User: The target is a DinB-like domain-containing protein, possibly just one domain of it: MTIIDDREVIIGYYPRKLIPALHLEIDVDLSGKTSWLAEKYQNMVRATIRATQQLSDAQLQARLPWREHWTLRDLIIHILSFPELAWRSHTHGSMSTDDMRASDERLKDVVAADAIIEYGEDVRDTIIRFLQSEDTVAFDRVVPAHYGGEVTVLELLNIILSHSTHHLKQAYWFMENELGMRLQNPATEADLEGIATPEALF

The starting design is a 76-residue minibinder: RLEEVIEEFKKMGFDNPEDLIEFFKEIFKDFPIEELEEVYKELKEVFKEHIDDPESEDIFEELLFSAFVFLLLENQ

Modelled complex:
Amino acid sequence: MTIIDDREVIIGYYPRKLIPALHLEIDVDLSGKTSWLAEKYQNMVRATIRATQQLSDAQLQARLPWREHWTLRDLIIHILSFPELAWRSHTHGSMSTDDMRASDERLKDVVAADAIIEYGEDVRDTIIRFLQSEDTVAFDRVVPAHYGGEVTVLELLNIILSHSTHHLKQAYWFMENELGMRLQNPATEADLEGIATPEALF
Amino acid sequence: RLEEVIEEFKKMGFDNPEDLIEFFKEIFKDFPIEELEEVYKELKEVFKEHIDDPESEDIFEELLFSAFVFLLLENQ
Repeated sequence: MTIIDDREVIIGYYPRKLIPALHLEIDVDLSGKTSWLAEKYQNMVRATIRATQQLSDAQLQARLPWREHWTLRDLIIHILSFPELAWRSHTHGSMSTDDMRASDERLKDVVAADAIIEYGEDVRDTIIRFLQSEDTVAFDRVVPAHYGGEVTVLELLNIILSHSTHHLKQAYWFMENELGMRLQNPATEADLEGIATPEALF
Repeated sequence: RLEEVIEEFKKMGFDNPEDLIEFFKEIFKDFPIEELEEVYKELKEVFKEHIDDPESEDIFEELLFSAFVFLLLENQ
């Protein structure tokens, strides 16, 4: 029944492609979420890249006062690698603490600003391509996450967007307050609007 | 109430991150969204006081943050 043209389209048994009006409405809802995420991921990752462009390799080795075993390099890699881990989960099947450790090992030699920027550009392109793919099977795959919850890959990407945005705000604070820098073209309030982050920075 | 949560959290020990995250999720599900950040901050401070191994601190902070954000988003 329907619908579509004069209410309902009665098609016998049909594949998903044969009910386009019903699928289009579902796709529009999903496309709205994925379009928003793609926009915000692009804003966040590009802002992280612009921040890294301001930094010397020596400044990247400065230690964080709230997490003294980390350098600013470690924080920036953390911003970029978690989106990659969330994306990997659609084929890997999880985002576990072991996956986080494997990521740290893979990235251990990504230390200089230029290498970090190149990695960040790769992450940006990968995430945007995935979010624009219309691969609803991948988006809806339920995976165990590092915090013990089970979430869809799309929900995981949304959680991780908040995580990386929070850490970008911490990186900005460190650059201004500990390195004495003037931020050039930081992410604006509009760029980050709607992304849930804690009010407390640390 | 929050003090009771803090005392129970301290009793758990800090040897297994998954047990801590399950505790965190149980405690948080009845709190209004406005209080979730304060509970998160208090648990983070207790956790940092009891963990002195850097790798364990990193793992627990990431788990706690992600659980907090998940609950925040679930209440939208």

How does it sit?

Model: The binder's fourth helix supplies most of the interface. Its D58 and E62 form salt bridges with target R67, while F65, V69 and their neighbors rest against the target helix bearing I159 and H163. The third helix reaches the target's tail around P198. All structures and outcomes here reflect a computational prediction, not an experiment.

User: The first candidate is V69P. Binder V69 packs against target I159 and S162.

Model: The modelled interface deteriorates sharply, and no reliable pose emerges. Proline cannot donate a backbone hydrogen bond, so it probably disrupts the main binding helix.

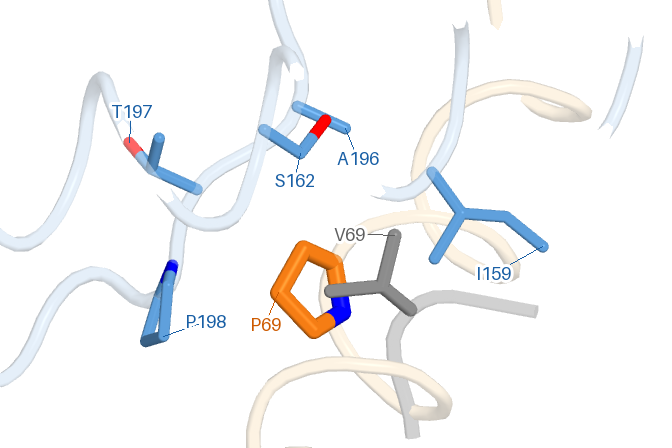
V69P laid onto the earlier pose near target I159 and S162, with the old side chain gray, the new one orange and target residues blue. The close-ups each come from a single predicted structure, whose polar contacts are dashed; the text goes by what most predictions agree on, which may be fewer bonds.

User: What about F68W with F70I? In that helix, F68 touches target P198, and F70 touches Y147, V151 and I159.

Model: Predicted binding is improved, making this the incumbent. In a shifted pose, W68 spans target A196, T197 and P198, while I70 meets G148 and I159. The broader ring plausibly covers the tail better, though either mutation could be responsible.

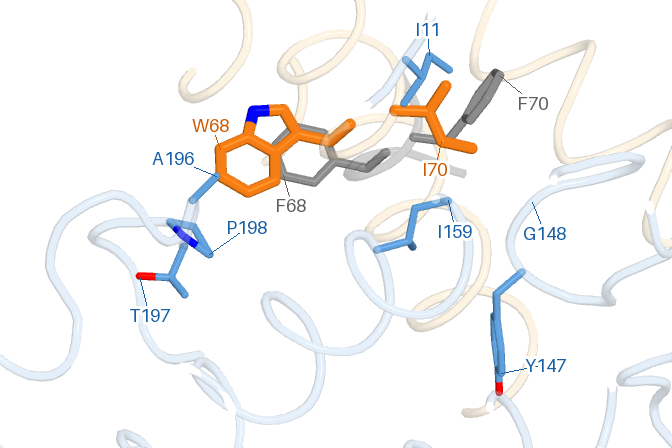
F68W and F70I with target G148, I159 and A196 to P198.

User: Next, E37R with E62P. Third-helix E37 contacts target P198 and hydrogen-bonds to the backbone of E199, close to its like charge. E62 pairs with R67 and hydrogen-bonds to H163 and H167.

Model: Predicted binding is greatly reduced, with no dependable placement. Another helix proline is the likely cause, and it may mask whatever arginine does.

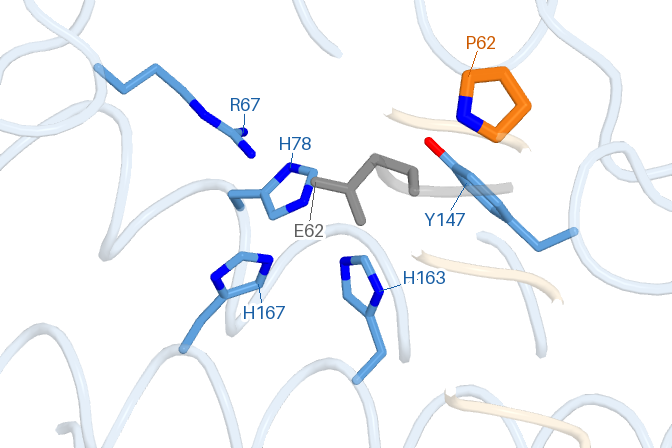
E62P laid onto the earlier pose near target R67, H163 and H167.

User: And P17D with E62K? Second-helix P17 touches target H146, and E62 has that salt bridge to R67.

Model: The modelled interface deteriorates badly, leaving the pose uncertain. Lysine would bring a positive charge toward target R67, although P17D may share the blame.

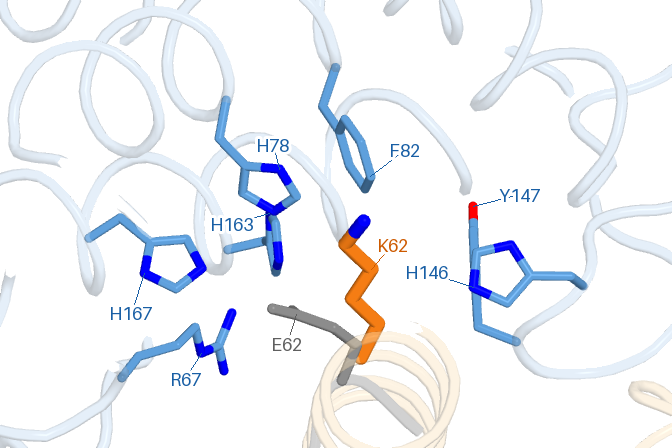
E62K with target R67, H78 and H163.

User: How about K44F with I70F? Third-helix K44 lies against target F202, and I70 against G148 and I159.

Model: Predicted binding is strongly reduced. F44 finds no lasting partner, F70 meets target V151 and I159, and the shifted binder loses W68's contact with A196. Restoring the ring at 70 may disturb the fit, but neither mutation is isolated.

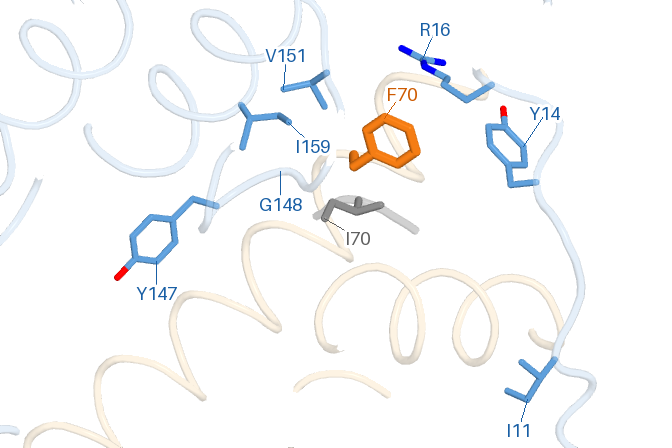
I70F with target G148, V151 and I159.

User: Consider S66V with L72V, both in the fourth helix. S66 hydrogen-bonds to target Y147's backbone, and L72 grazes A196.

Model: The modelled interface deteriorates severely, and no convincing pose remains. Valine lacks serine's hydroxyl and favors helices less than leucine, so both mutations could contribute.

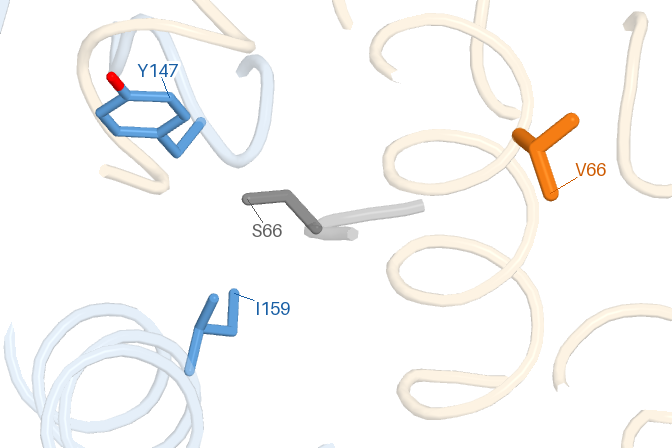
S66V laid onto the earlier pose near target Y147 and I159.

User: What does E37L do alone, replacing the contacts with target P198 and E199?

Model: Predicted binding is much reduced. L37 makes no consistent contact, and binder Y40 and K44 lose the tail as the pose moves. Keeping the backbone hydrogen bond seems to matter more than removing the like charge.

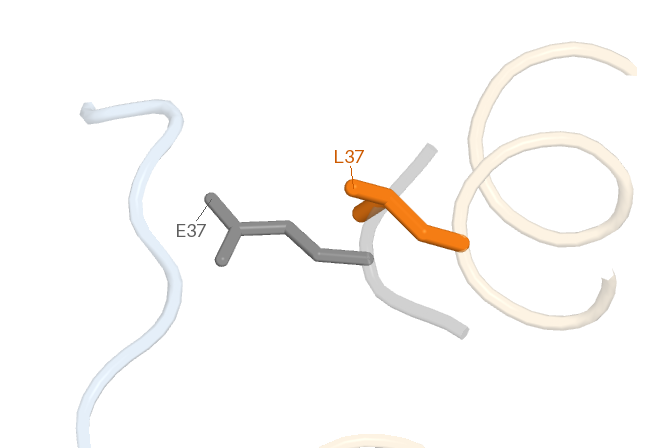
E37L with the old binder laid onto the new pose and no target residue close enough to draw.

User: And D58N? D58 forms a salt bridge with target R67 and a hydrogen bond with H69.

Model: Here the modelled interface deteriorates substantially. N58 hydrogen-bonds to R67, but the salt bridge and H69 contact disappear. Since the shapes are similar, the negative charge probably matters.

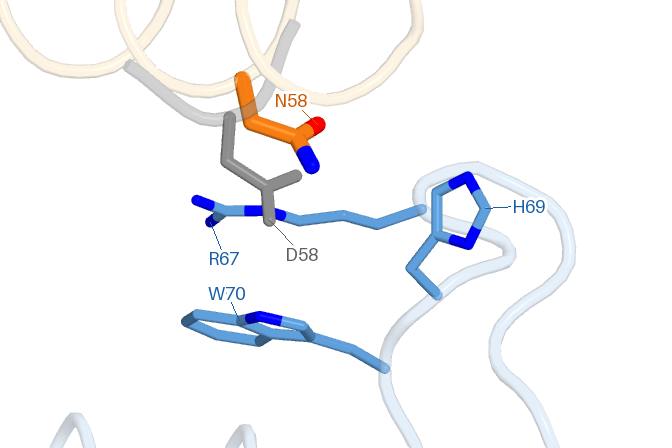
D58N with target R67, H69 and W70.

User: Take W68V, where the tryptophan covers target A196 through P198.

Model: Predicted binding is reduced by a wide margin. The binder adopts a different pose, with V68 only brushing P198. Valine appears too small to replace an aromatic ring here.

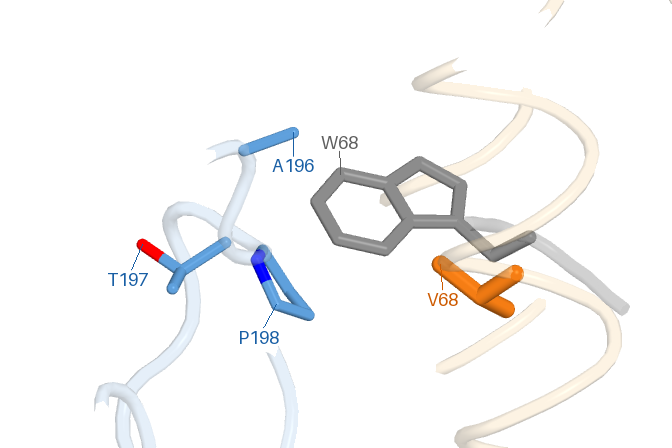
W68V with target A196, T197 and P198.

User: What about E62H? The glutamate engages target R67, Y147, H163 and H167.

Model: Predicted binding is essentially unchanged, so the incumbent stays. H62 packs against target F82, Y147 and H163. Its polar ring may suit these aromatic surroundings enough to offset the lost salt bridge and hydrogen bonds.

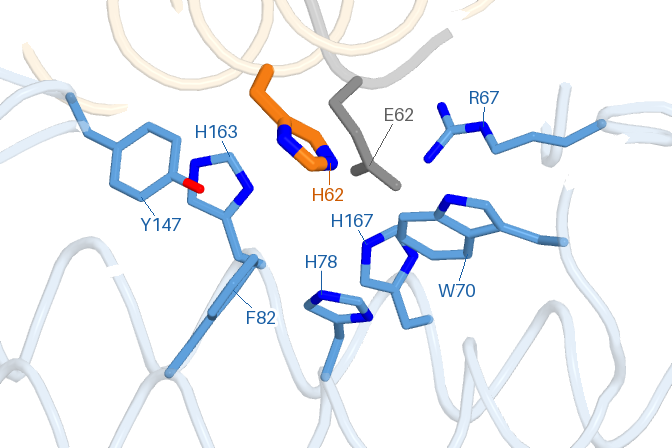
E62H with target R67, F82, Y147 and H163.

User: Now I21L. This second-helix isoleucine rests on target Y147.

Model: The modelled interface improves, and the candidate becomes the incumbent. L21 meets target G148, while the adjusted pose brings binder E18 against H146. Leucine's different branching may fit this edge better, though other contacts are lost and the explanation is uncertain.

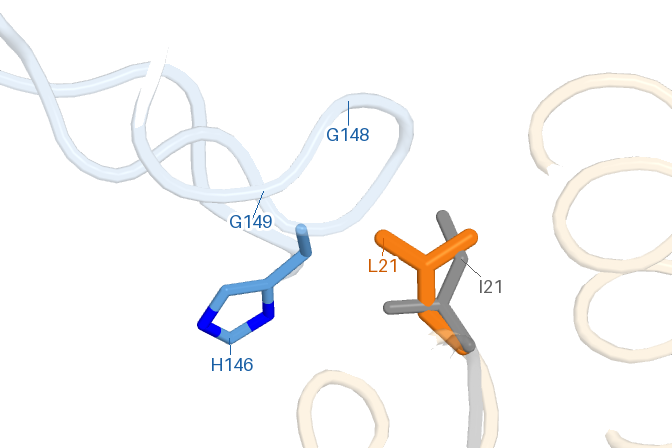
I21L near target H146, G148 and G149, with the old binder laid onto the new pose.

User: And E34Q with E38N? Neither third-helix glutamate consistently touches the target.

Model: Predicted binding stays about level, and neither mutation is kept. The amides also lack regular contacts, which probably explains their small effect.

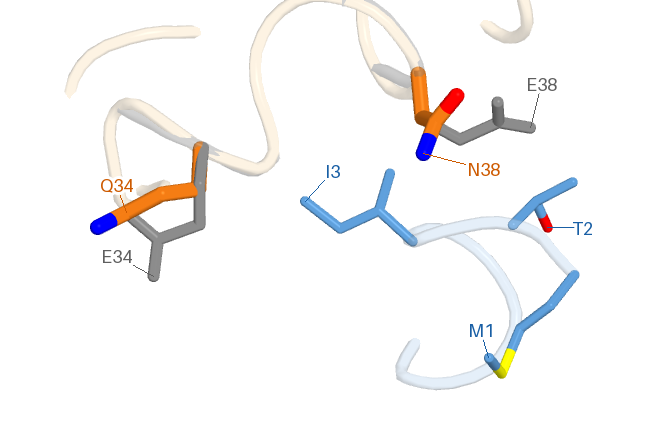
E34Q and E38N near target M1, T2 and I3, with the old binder laid onto the new pose.

User: How does L21A with D58L fare? L21 touches target G148, while D58 pairs with R67 and hydrogen-bonds to H69 and W70.

Model: The modelled interface deteriorates markedly. A21 loses contact, and L58 keeps only packing against W70. This fits a need for charge at 58, though shortening 21 may also hurt.

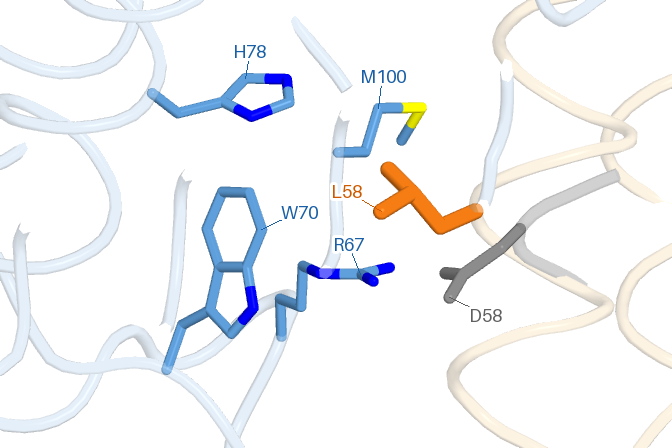
D58L near target R67 and W70, with the old binder laid onto the new pose.

User: Next is E37N with I59M. E37 still contacts target P198 and E199, while fourth-helix I59 skims Y147.

Model: Predicted binding is improved, and both mutations enter the incumbent. N37 keeps the hydrogen bond to E199's backbone without the like charge, and binder Y40 gains contact with A200. M59 just grazes target T97. Asparagine offers the clearer explanation, but their contributions cannot be separated.

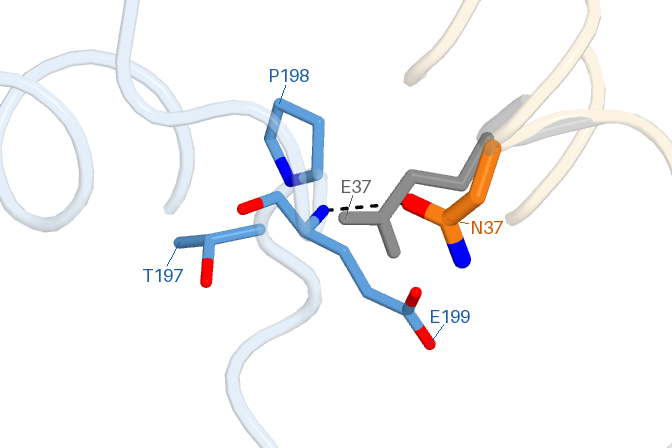
E37N near target T197 to E199, with the old binder laid onto the new pose.

User: What about E62M? E62 now pairs with target R67 and hydrogen-bonds to H78 and H163.

Model: The modelled interface deteriorates considerably. M62 packs against target Y147 and H163, but the polar interactions vanish. Given histidine's tolerance earlier, this site may accept a polar ring yet disfavor a flexible, nonpolar chain.

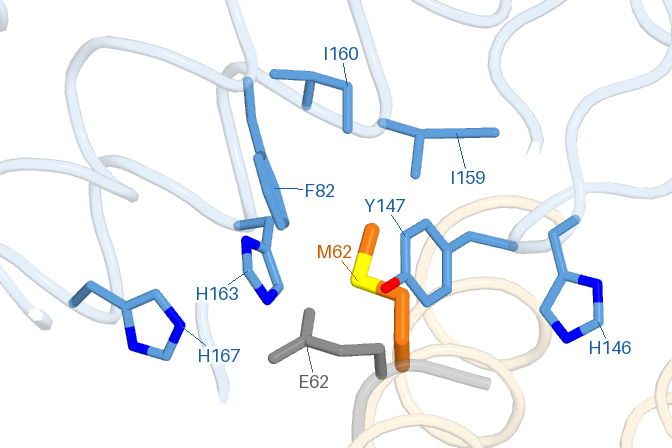
E62M with target F82, Y147 and H163.

User: And S66V with L73Q? S66 now simply packs against target Y147, and fourth-helix L73 against I159.

Model: Predicted binding is reduced. V66 keeps the Y147 contact, while Q73 leaves I159 and hydrogen-bonds to N158's backbone. Binder D58 also loses target W70. Lost hydrophobic packing may be responsible, but valine at 66 is again a suspect.

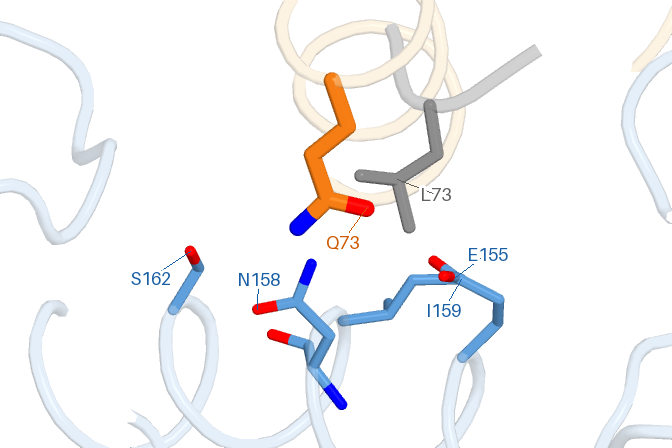
L73Q with target N158, I159 and S162.

User: What happens with E18R and F65I? Second-helix E18 touches target G148, and F65 sits among S162, H163, H166 and P198.

Model: The modelled interface deteriorates steeply, even though R18 gains a salt bridge with target E150. I65 retains only H163 and H166, suggesting it cannot link the target's helix and tail as phenylalanine does. E18R may contribute too.

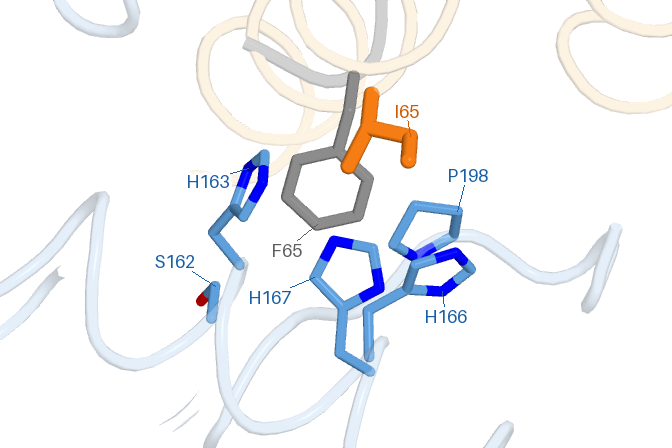
F65I with target S162, H163, H166 and P198.

User: Which design comes out best overall?

Model: The one carrying I21L, E37N, I59M, F68W and F70I. Its predicted binding is greatly improved over the start, and its interface is modelled with confidence: RLEEVIEEFKKMGFDNPEDLLEFFKEIFKDFPIEELNEVYKELKEVFKEHIDDPESEDMFEELLFSAWVILLLENQ

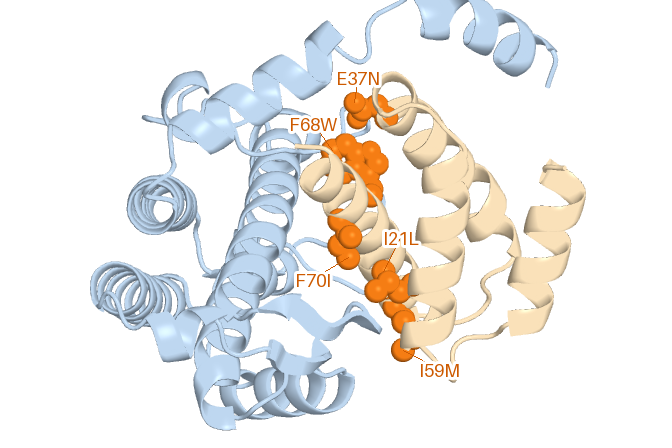
The final complex, with the target pale blue, the binder pale orange and side chains differing from the start as orange spheres.

User: So what does this target want from a binder?

Model: The predictions favor an unbroken fourth helix with polar and hydrophobic sections. Binder 58 suits aspartate, facing target R67, H69 and W70. Binder 62 suits glutamate near R67 and H163, with histidine tolerated. Aromatic rings at 65 and 68 cover target P198 and its surroundings, while valine at 69 and leucine at 73 pack against I159. The best design also keeps serine at 66 and isoleucine at 70.

Outside that helix, the predictions favor leucine at 21 and a hydrogen-bonding side chain such as asparagine at 37, facing target E199's backbone. They disfavor proline in the binding helix, losing the charge at 58, nonpolar replacements at 37 or 62, and a small side chain at 68. Lysine at 62, valine at 66 and isoleucine at 65 also look unfavorable, though they appear only alongside other mutations.